An arginine on a helix of the target, Amidohydrolase 2 from Alphaproteobacteria, places a positive charge in a site built mostly of loops. The starting minibinder, 81 residues long, faces it with the second of its three helices. Every structure and binding effect described here is predicted by computation rather than measured.

Target sequence: MEIIDAQIHNPSPQKPFDEDVSDAMKLAIGVELAREAIDSVRVDKAVVFASAEFNEAAVARYPELFGAVLVMDHAAEDLDERMAAFKASPGMLGLRTLPTNYGPVRVDPTRALTLNETFLGGGFDRYWALAEKHDLPMFFSAHDFASAVAPVAERHPDLTIIIDHFGITQSLRTDIEGDRWRALPGLLEIARYPNVYVKCCGTPLVSREPYPYADVWPHFHKILKAFGPERCMWASDYTRMRWGLPDHPQNPGPRPRSDWKSYADSLHYLLYTDEISQSDKAQLFSGTVRRALKWTIA

Starting binder: MITVEYLLYVADFFLENPDKYTLDDFADHFSVLAEEIEKAGDEDSEEKKQLKERLKKLGKVIQIMIKKGSSSNVSEEDLEQ

Modelled complex:
């Protein structure tokens, strides 16, 4: 079975670089660490979500292993030209919209607009319209506001829209607020749009249970039922589990670095489960991401 | 037990270690701080002031990462100004 990780980040070594290490060498080391990481768990290909420079280096060095997704500057005046150049570059597979803020609207002149206000206020309209024009899939890290995509999905039927992280937030805030899956009904409603996909990403960071993450399965089954396996893709979100959050003096030591989640566990809980058919696994691990990103290389 | 003190500590740690954390990590924590600011009722509280200060710093780093992602390395100086 082919296994494609639909999202990894650029790794760096645990030990800081000495000051005399060149930027070119740091970049090369990061690419080799990414290659070794996917090899260690027998992942065949990965989509890199990093800086333009890292994305280019990874694809150039290992074009059979890596494709890339970029958070492009949505406000750039030359956005049409940037997207044309990006689309023409082999291994450059899609774009991403990332929130710069979150929360309900408040009148505060020092406060950034919420993602919902920015999105509904048209702040990304040109970015998404040009992505459709250039046939570039759009990943959307909407956190708990995936349902805001509905009018955009209707307006842009030829745009592939991929909702990140099960359509929920992975932030520390979800632990405080209790129900991490409170936004699931809103995600399930947009399943009616055939151009909307879900990235089932970063399960070890979402779950409050040890491996194999029993609390995630009821929600995962609802997503699969609503979207179908042909519109769901797996991703690890590696390296985010590797560094974790820092220890705090009020939580010394014995908290296992629960933030140190295994890359292998992020794959194996899904690969080796009996909860999902082999046919559905083939879509989650390969078929869906290849179709959504038009990623046709052997 | 996630406290405002912990959230401020995490923000400072990210800002001091920008090469170990991703754009996703910065954006996620930005959203967490924005949510805490929203929940804080006392406009003049020291906690709310500290949250707003970190929100601005994280937001600047996010914008630098997005703008520099087109062609340039993000240096530690670039992230701290």
């Amino acid at each position: 079975m082919e296994i494609i990780d639909a999202q990894i980040h650029n790794p760096s070594p645990q030990k800081p670089f000495d000051e005399d290490v060149s930027d070119a060498m740091k970049l090369a080391i990061g690419v080799e660490l990414a290659r070794e990481a996917i090899d260690s768990v027998r992942v065949d290909k990965a989509v890199v979500f990093a800086s333009a420079e890292f994305n280019e280096a990874a694809v150039a060095r290992y074009p059979e292993l890596f494709g890339a997704v970029l958070v492009m500057d949505h406000a750039a005046e030359d956005l049409d030209e940037r997207m044309a150049a990006f689309k023409a570059s082999p291994g450059m597979l899609g774009l991403r919209t990332l929130p710069t803020n979150y929360g309900p609207v408040r009148v505060d002149p020092t406060r950034a607009l919420t993602l919902n206000e920015t999105f509904l206020g048209g702040g990304f309209d040109r970015y998404w319209a040009l992505a459709e024009k250039h046939d570039l899939p759009m990943f959307f890290s909407a956190h708990d506001f995936a349902s805001a995509v509905a009018p955009v999905a209707e307006r842009h039927p030829d745009l592939t829209i991929i909702i990140d992280h099960f359509g929920i937030t992975q932030s520390l805030r979800t632990d405080i607020e209790g129900d991490r899956w409170r936004a699931l009904p809103g995600l399930l409603e947009i399943a009616r749009y055939p151009n909307v996909y879900v990235k089932c990403c970063g399960t070890p960071l979402v779950s409050r249970e040890p491996y194999p993450y029993a609390d995630v399965w009821p929600h995962f089954h609802k997503i699969l039922k609503a979207f179908g396996p042909e519109r769901c893709m797996w991703a690890s979100d590696y390296t985010r589990m590797r560094w974790g959050l820092p220890d705090h003096p009020q939580n010394p030591g014995p908290r296992p670095r629960s933030d140190w989640k295994s890359y292998a566990d992020s794959l194996h809980y899904l690969l080796y489960t009996d909860e999902i058919s082999q046919s559905d696994k083939a879509q989650l691990f390969s078929g869906t991401v290849r179709r959504a990103l038009k990623w046709t290389i052997a | 037990m996630i406290t405002v003190e912990y959230l401020l500590y995490v923000a400072d740690f990210f800002l001091e270690n920008p090469d170990k954390y991703t754009l996703d990590d910065f954006a996620d924590h930005f959203s967490v701080l924005a949510e805490e600011i929203e929940k804080a009722g006392d406009e003049d509280s020291e906690e709310k002031k500290q949250l707003k200060e970190r929100l601005k710093k994280l937001g600047k780093v996010i914008q630098i990462m997005i703008k520099k992602g087109s062609s340039s390395n993000v240096s530690e100086e670039d992230l701290e100004q």

That arginine is target R240, initially salt-bridged to binder D25 and D28. Each design edits the parent, meaning the best binder so far, and is compared with it.

## Design 1: D24, I62, Q63

D24→A removes a carboxylate that hydrogen-bonds to target Q7 and pairs with R96. I62→W enlarges a residue grazing target T100, and Q63→E changes one without a steady partner. Predicted affinity decreases sharply. W62 rests against target L98 and T100, but A24 keeps only faint contacts and the binder shifts. Losing the R96 salt bridge is a plausible cause.

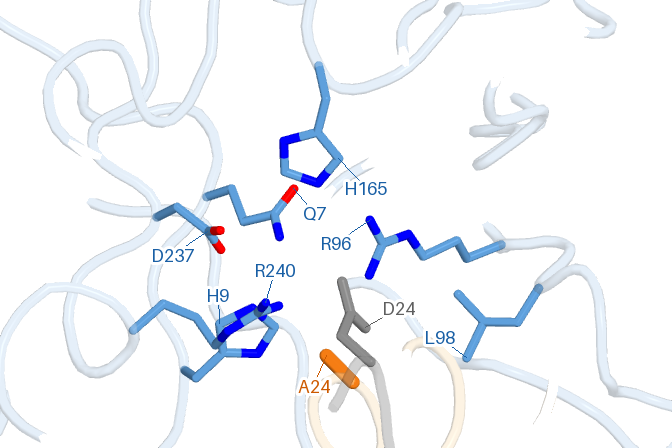
Binder D24→A, old side chain gray and new orange, with target residues including Q7, R96 and R240 in blue. Here and below, any dashes link polar atoms that lie close in one sampled model; the text follows the consensus of the predictions, so the two can differ.

## Design 2: E36, Q63, I66

E36→K reverses a charge paired with target R173, I66→R replaces a side chain lying against target V71 and D73, and Q63→I alters a free one. The modelled interface deteriorates badly, leaving no reliable placement. Repulsion from R173 and disrupted packing at V71 could both contribute.

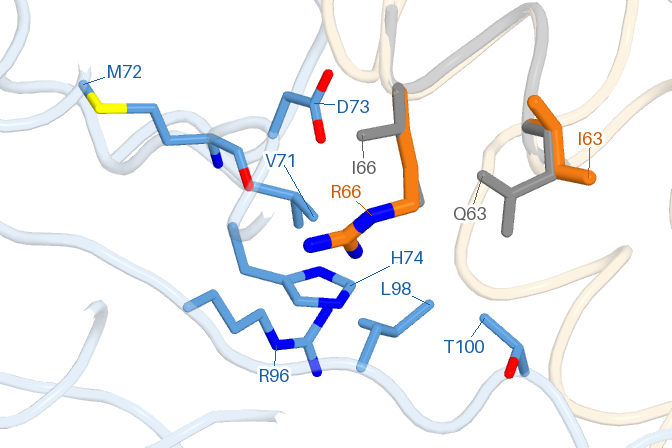
Binder I66→R and Q63→I, laid onto the parent's pose, near target V71, D73 and T100.

## Design 3: D25, A27, A34

D25→N neutralizes a partner of target R240. With it come A27→M, where alanine brushes target L98, and A34→D, where it has no lasting contact. The predicted effect is strongly negative, and the binder cannot be placed with confidence. I suspect the lost salt bridge, though the other edits may share the blame.

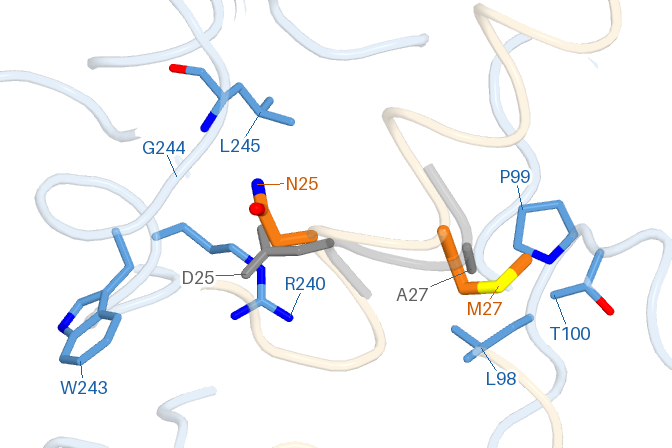
Binder A27→M and D25→N with target L98, P99 and R240.

## Design 4: F13, A34, E36

F13→R takes a ring off target P246, E36→Q removes the charge facing target R173, and A34→Y enlarges an unengaged residue. Predicted affinity decreases. Y34 reaches target T114, but R13 and Q36 hold nothing steadily, and the binder moves. Binder Y6 and Y9 also lose P246, suggesting that F13 helps seat the first helix.

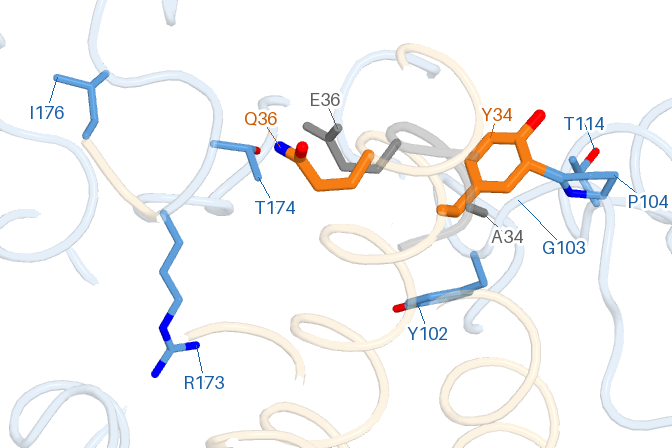
Binder A34→Y and E36→Q with target Y102, T114 and R173.

## Design 5: I2, T22, S31

I2→L reshapes a contact with target L172 and I176, T22→Q lengthens a residue on target H9, and S31→L replaces a serine skimming target H143. Here the modelled interface deteriorates. L2 moves to target R173 and D175, Q22 adds a hydrogen bond to the target N10 backbone, and L31 meets H143. Binder F30 and E38 lose target T100 and R106, respectively, but the contacts do not clearly explain the result.

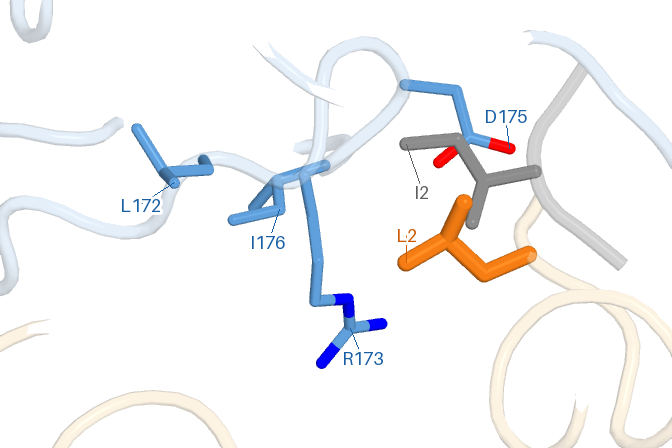
Binder I2→L among target L172, R173, D175 and I176.

## Design 6: D28, S31, K56

D28→S removes an aspartate that bridges to target R240 and hydrogen-bonds to H143. S31→Y adds bulk where serine just reaches that histidine, and K56→T lies off the interface. The predicted effect is negative and large, with no dependable binding arrangement. Lost charge pairing or crowding by tyrosine could account for it.

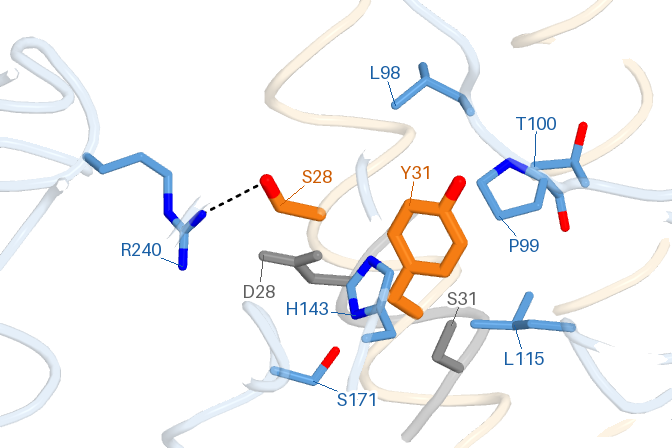
Binder S31→Y and D28→S with target L115, H143 and R240.

## Design 7: L15, D19, Q63

L15→K and Q63→N change residues without stable target contacts, while D19→K changes one grazing target S12. Predicted affinity decreases steeply, and the binder's position becomes uncertain. The old contacts offer little explanation. Extra positive charge may suit this arginine-bearing site poorly, or L15 may support the binder's fold.

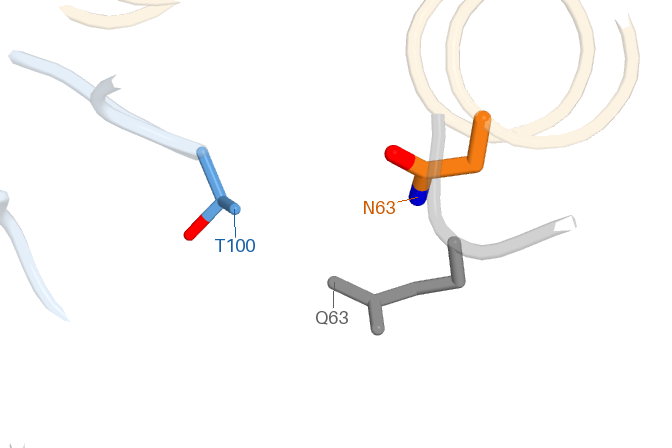
Binder Q63→N, superimposed on the parent's pose, with target T100.

## Design 8: Y6, F13, E38

Y6→T shortens a residue that touches target L172 and H248 and hydrogen-bonds to the P246 backbone. F13→M replaces the ring on that proline, and E38→Y changes a contact with target R106. The modelled interface deteriorates severely, and no convincing pose emerges. Removing both aromatics may leave the first helix too little surface against the target loop.

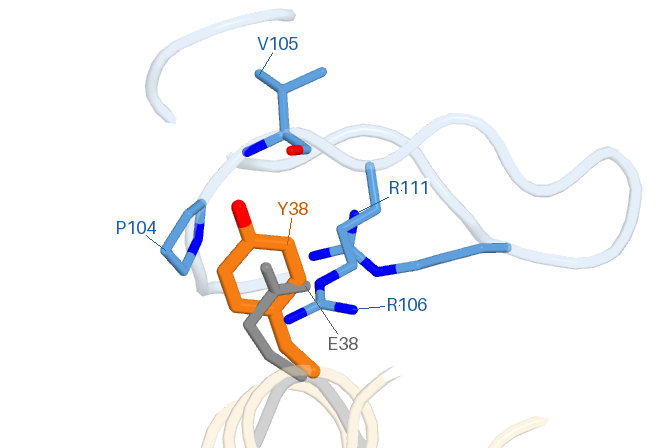
Binder E38→Y, laid onto the parent's pose, near target P104, R106 and R111.

## Design 9: A27, S31, L55

A27→H and S31→L enlarge residues that only brush target L98 and H143, respectively. L55→F changes one with no regular partner. The predicted effect is positive, and this becomes the parent.

H27 lies against target L98 and hydrogen-bonds to the P99 backbone, L31 contacts target L115 and H143, and F55 reaches target P109. Binder K67 also pairs with target D73. The larger side chains probably fill loosely packed space. S31→L also appears in the unfavorable design 5, so it does not guarantee a gain.

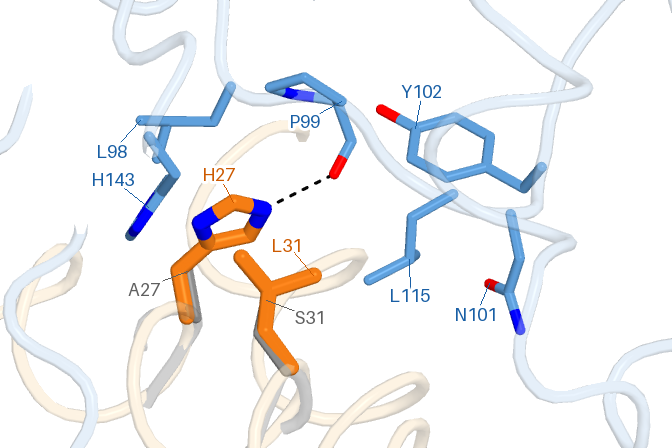
Binder A27→H and S31→L with target L98, P99, L115 and H143.

## Design 10: F13, F14, D28

F13→L trims the contact with target P246, F14→H changes a ring unengaged in this parent, and D28→A removes the link to target R240 and H143. A large decrease in predicted affinity follows, without a trustworthy pose. As in design 6, the D28 carboxylate is implicated, although neither design isolates it.

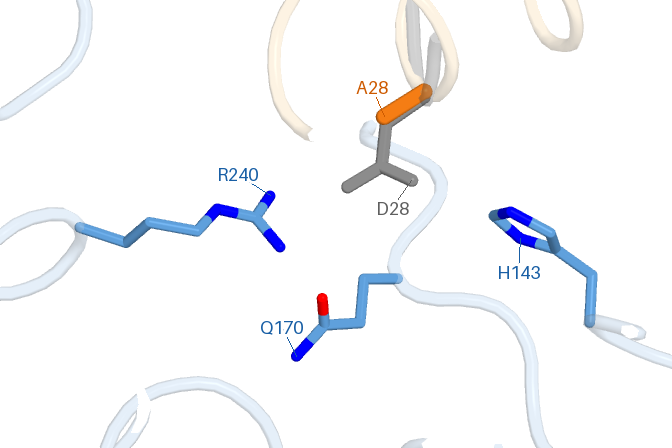
Binder D28→A, overlaid on the parent's pose, with target H143, Q170 and R240.

## Design 11: T22, F30, S70

T22→D puts an acid where threonine touches target H9, F30→H replaces a ring on target L115, and S70→G alters a free loop residue. The modelled interface improves, and all three edits carry forward.

The binder shifts, and D22 joins D25 and D28 in pairing with target R240. H30 has no steady partner, while G70 grazes target S51. Binder E35 gains a hydrogen bond to target S171, and binder D24 loses target Q7 but escapes the like charge of D237. Better charge complementarity is a reasonable reading of the combined change.

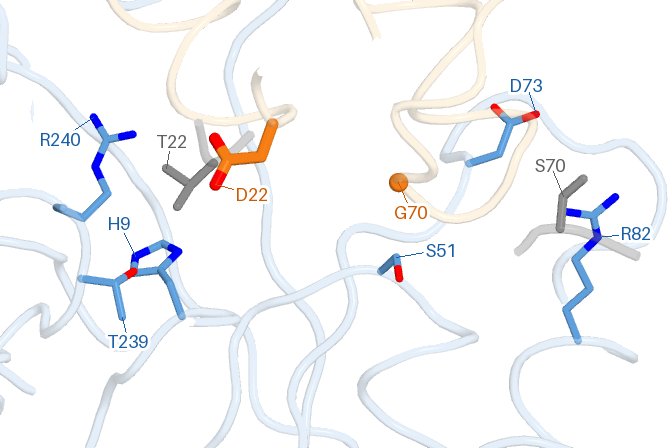
Binder T22→D and S70→G with target H9, S51 and R240.

## Design 12: K20, H27, F55

K20→L changes a residue skimming target Q14, H27→D replaces the histidine on target L98 and P99, and F55→H alters a ring now on target L113. Predicted affinity is essentially unchanged, so the parent stays. L20 meets target K15 and P16, D27 keeps L98 and hydrogen-bonds to target T100 and H143, and H55 disengages. Gains and losses may simply cancel.

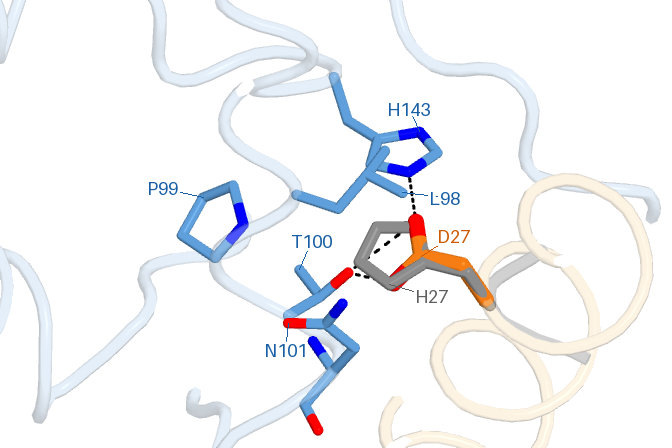
Binder H27→D with target L98, P99, T100 and H143.

## Design 13: Y6, I66, K67

Y6→V removes a ring now resting on target N251 and G253. I66→M changes the contact with target V71 and D73, and K67→N shortens a residue only brushing D73 in this parent. The modelled interface deteriorates greatly. V6 finds target D247, M66 scarcely reaches target L98 and T100, and N67 is free. The binder moves and its D22 loses target R240, perhaps because the flanking packing keeps the central acids aligned.

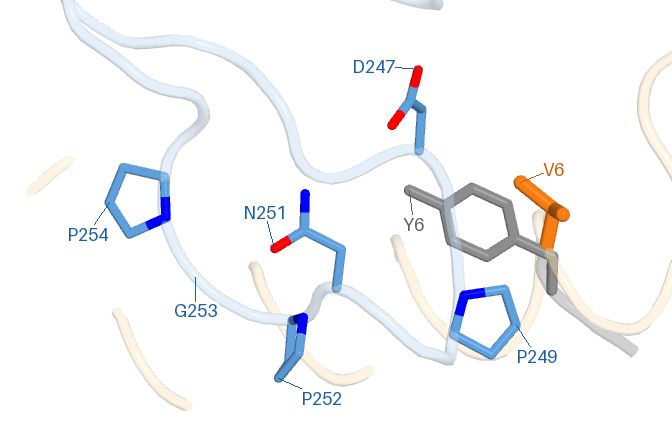
Binder Y6→V with target D247, N251 and G253.

## Design 14: F13, Y21, H27

F13→V shrinks the residue on target P246, Y21→D replaces a ring lightly touching target Q14 and G244 through P246, and H27→N changes the partner of target L98 and P99. The predicted effect is heavily negative. V13 contacts target P249, D21 hydrogen-bonds to target N10 and S51, and N27 makes only glancing contacts. The new bonds apparently cannot compensate for a shifted pose that separates binder D22 from target R240.

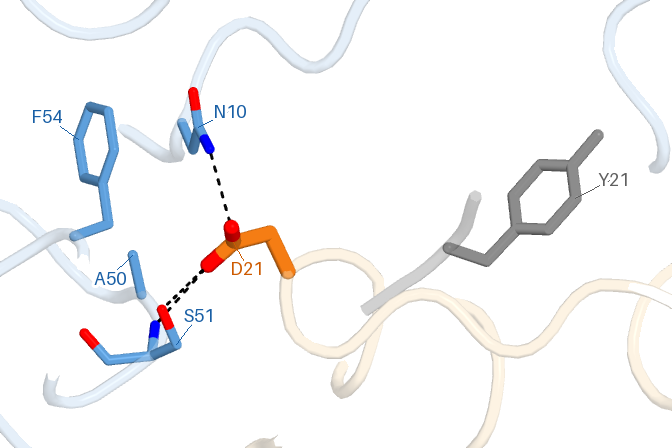
Binder Y21→D, with the parent laid onto the new pose, near target N10 and S51.

## What the target wants

Design 11 is the best overall, with a modelled interface far better than the starting one. It carries A27→H, S31→L and L55→F, followed by T22→D, F30→H and S70→G.

Final binder: MITVEYLLYVADFFLENPDKYDLDDFHDHHLVLAEEIEKAGDEDSEEKKQLKERFKKLGKVIQIMIKKGGSSNVSEEDLEQ

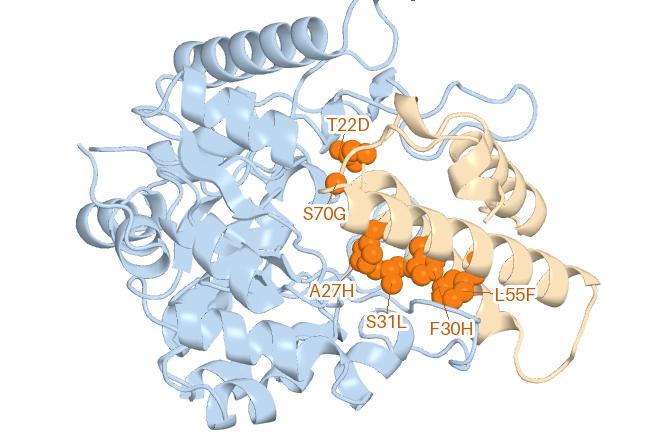
The final complex, with the target pale blue, the binder pale orange and side chains that differ from the start as orange spheres.

The predictions favor an acidic center, with binder D22, D25 and D28 around target R240 and binder D24 paired with target R96. Beside it, they favor leucines at binder positions 23 and 31, the first against target V71 and L98 and the second against H143. Binder position 27 appears to want a side chain that both packs and hydrogen-bonds, as histidine does and as aspartate does in design 12.

On the flanks, the favored binder keeps aromatic Y6 and F13 along the target loop from P246 to G253, and branched I66 against target V71 and D73. Binder F55 on target L113 seems more negotiable. Because the edits come in groups, these preferences remain inferences. Together, the predictions argue against neutralizing the central aspartates, adding positive charge, or giving up the flanking packing for new contacts elsewhere.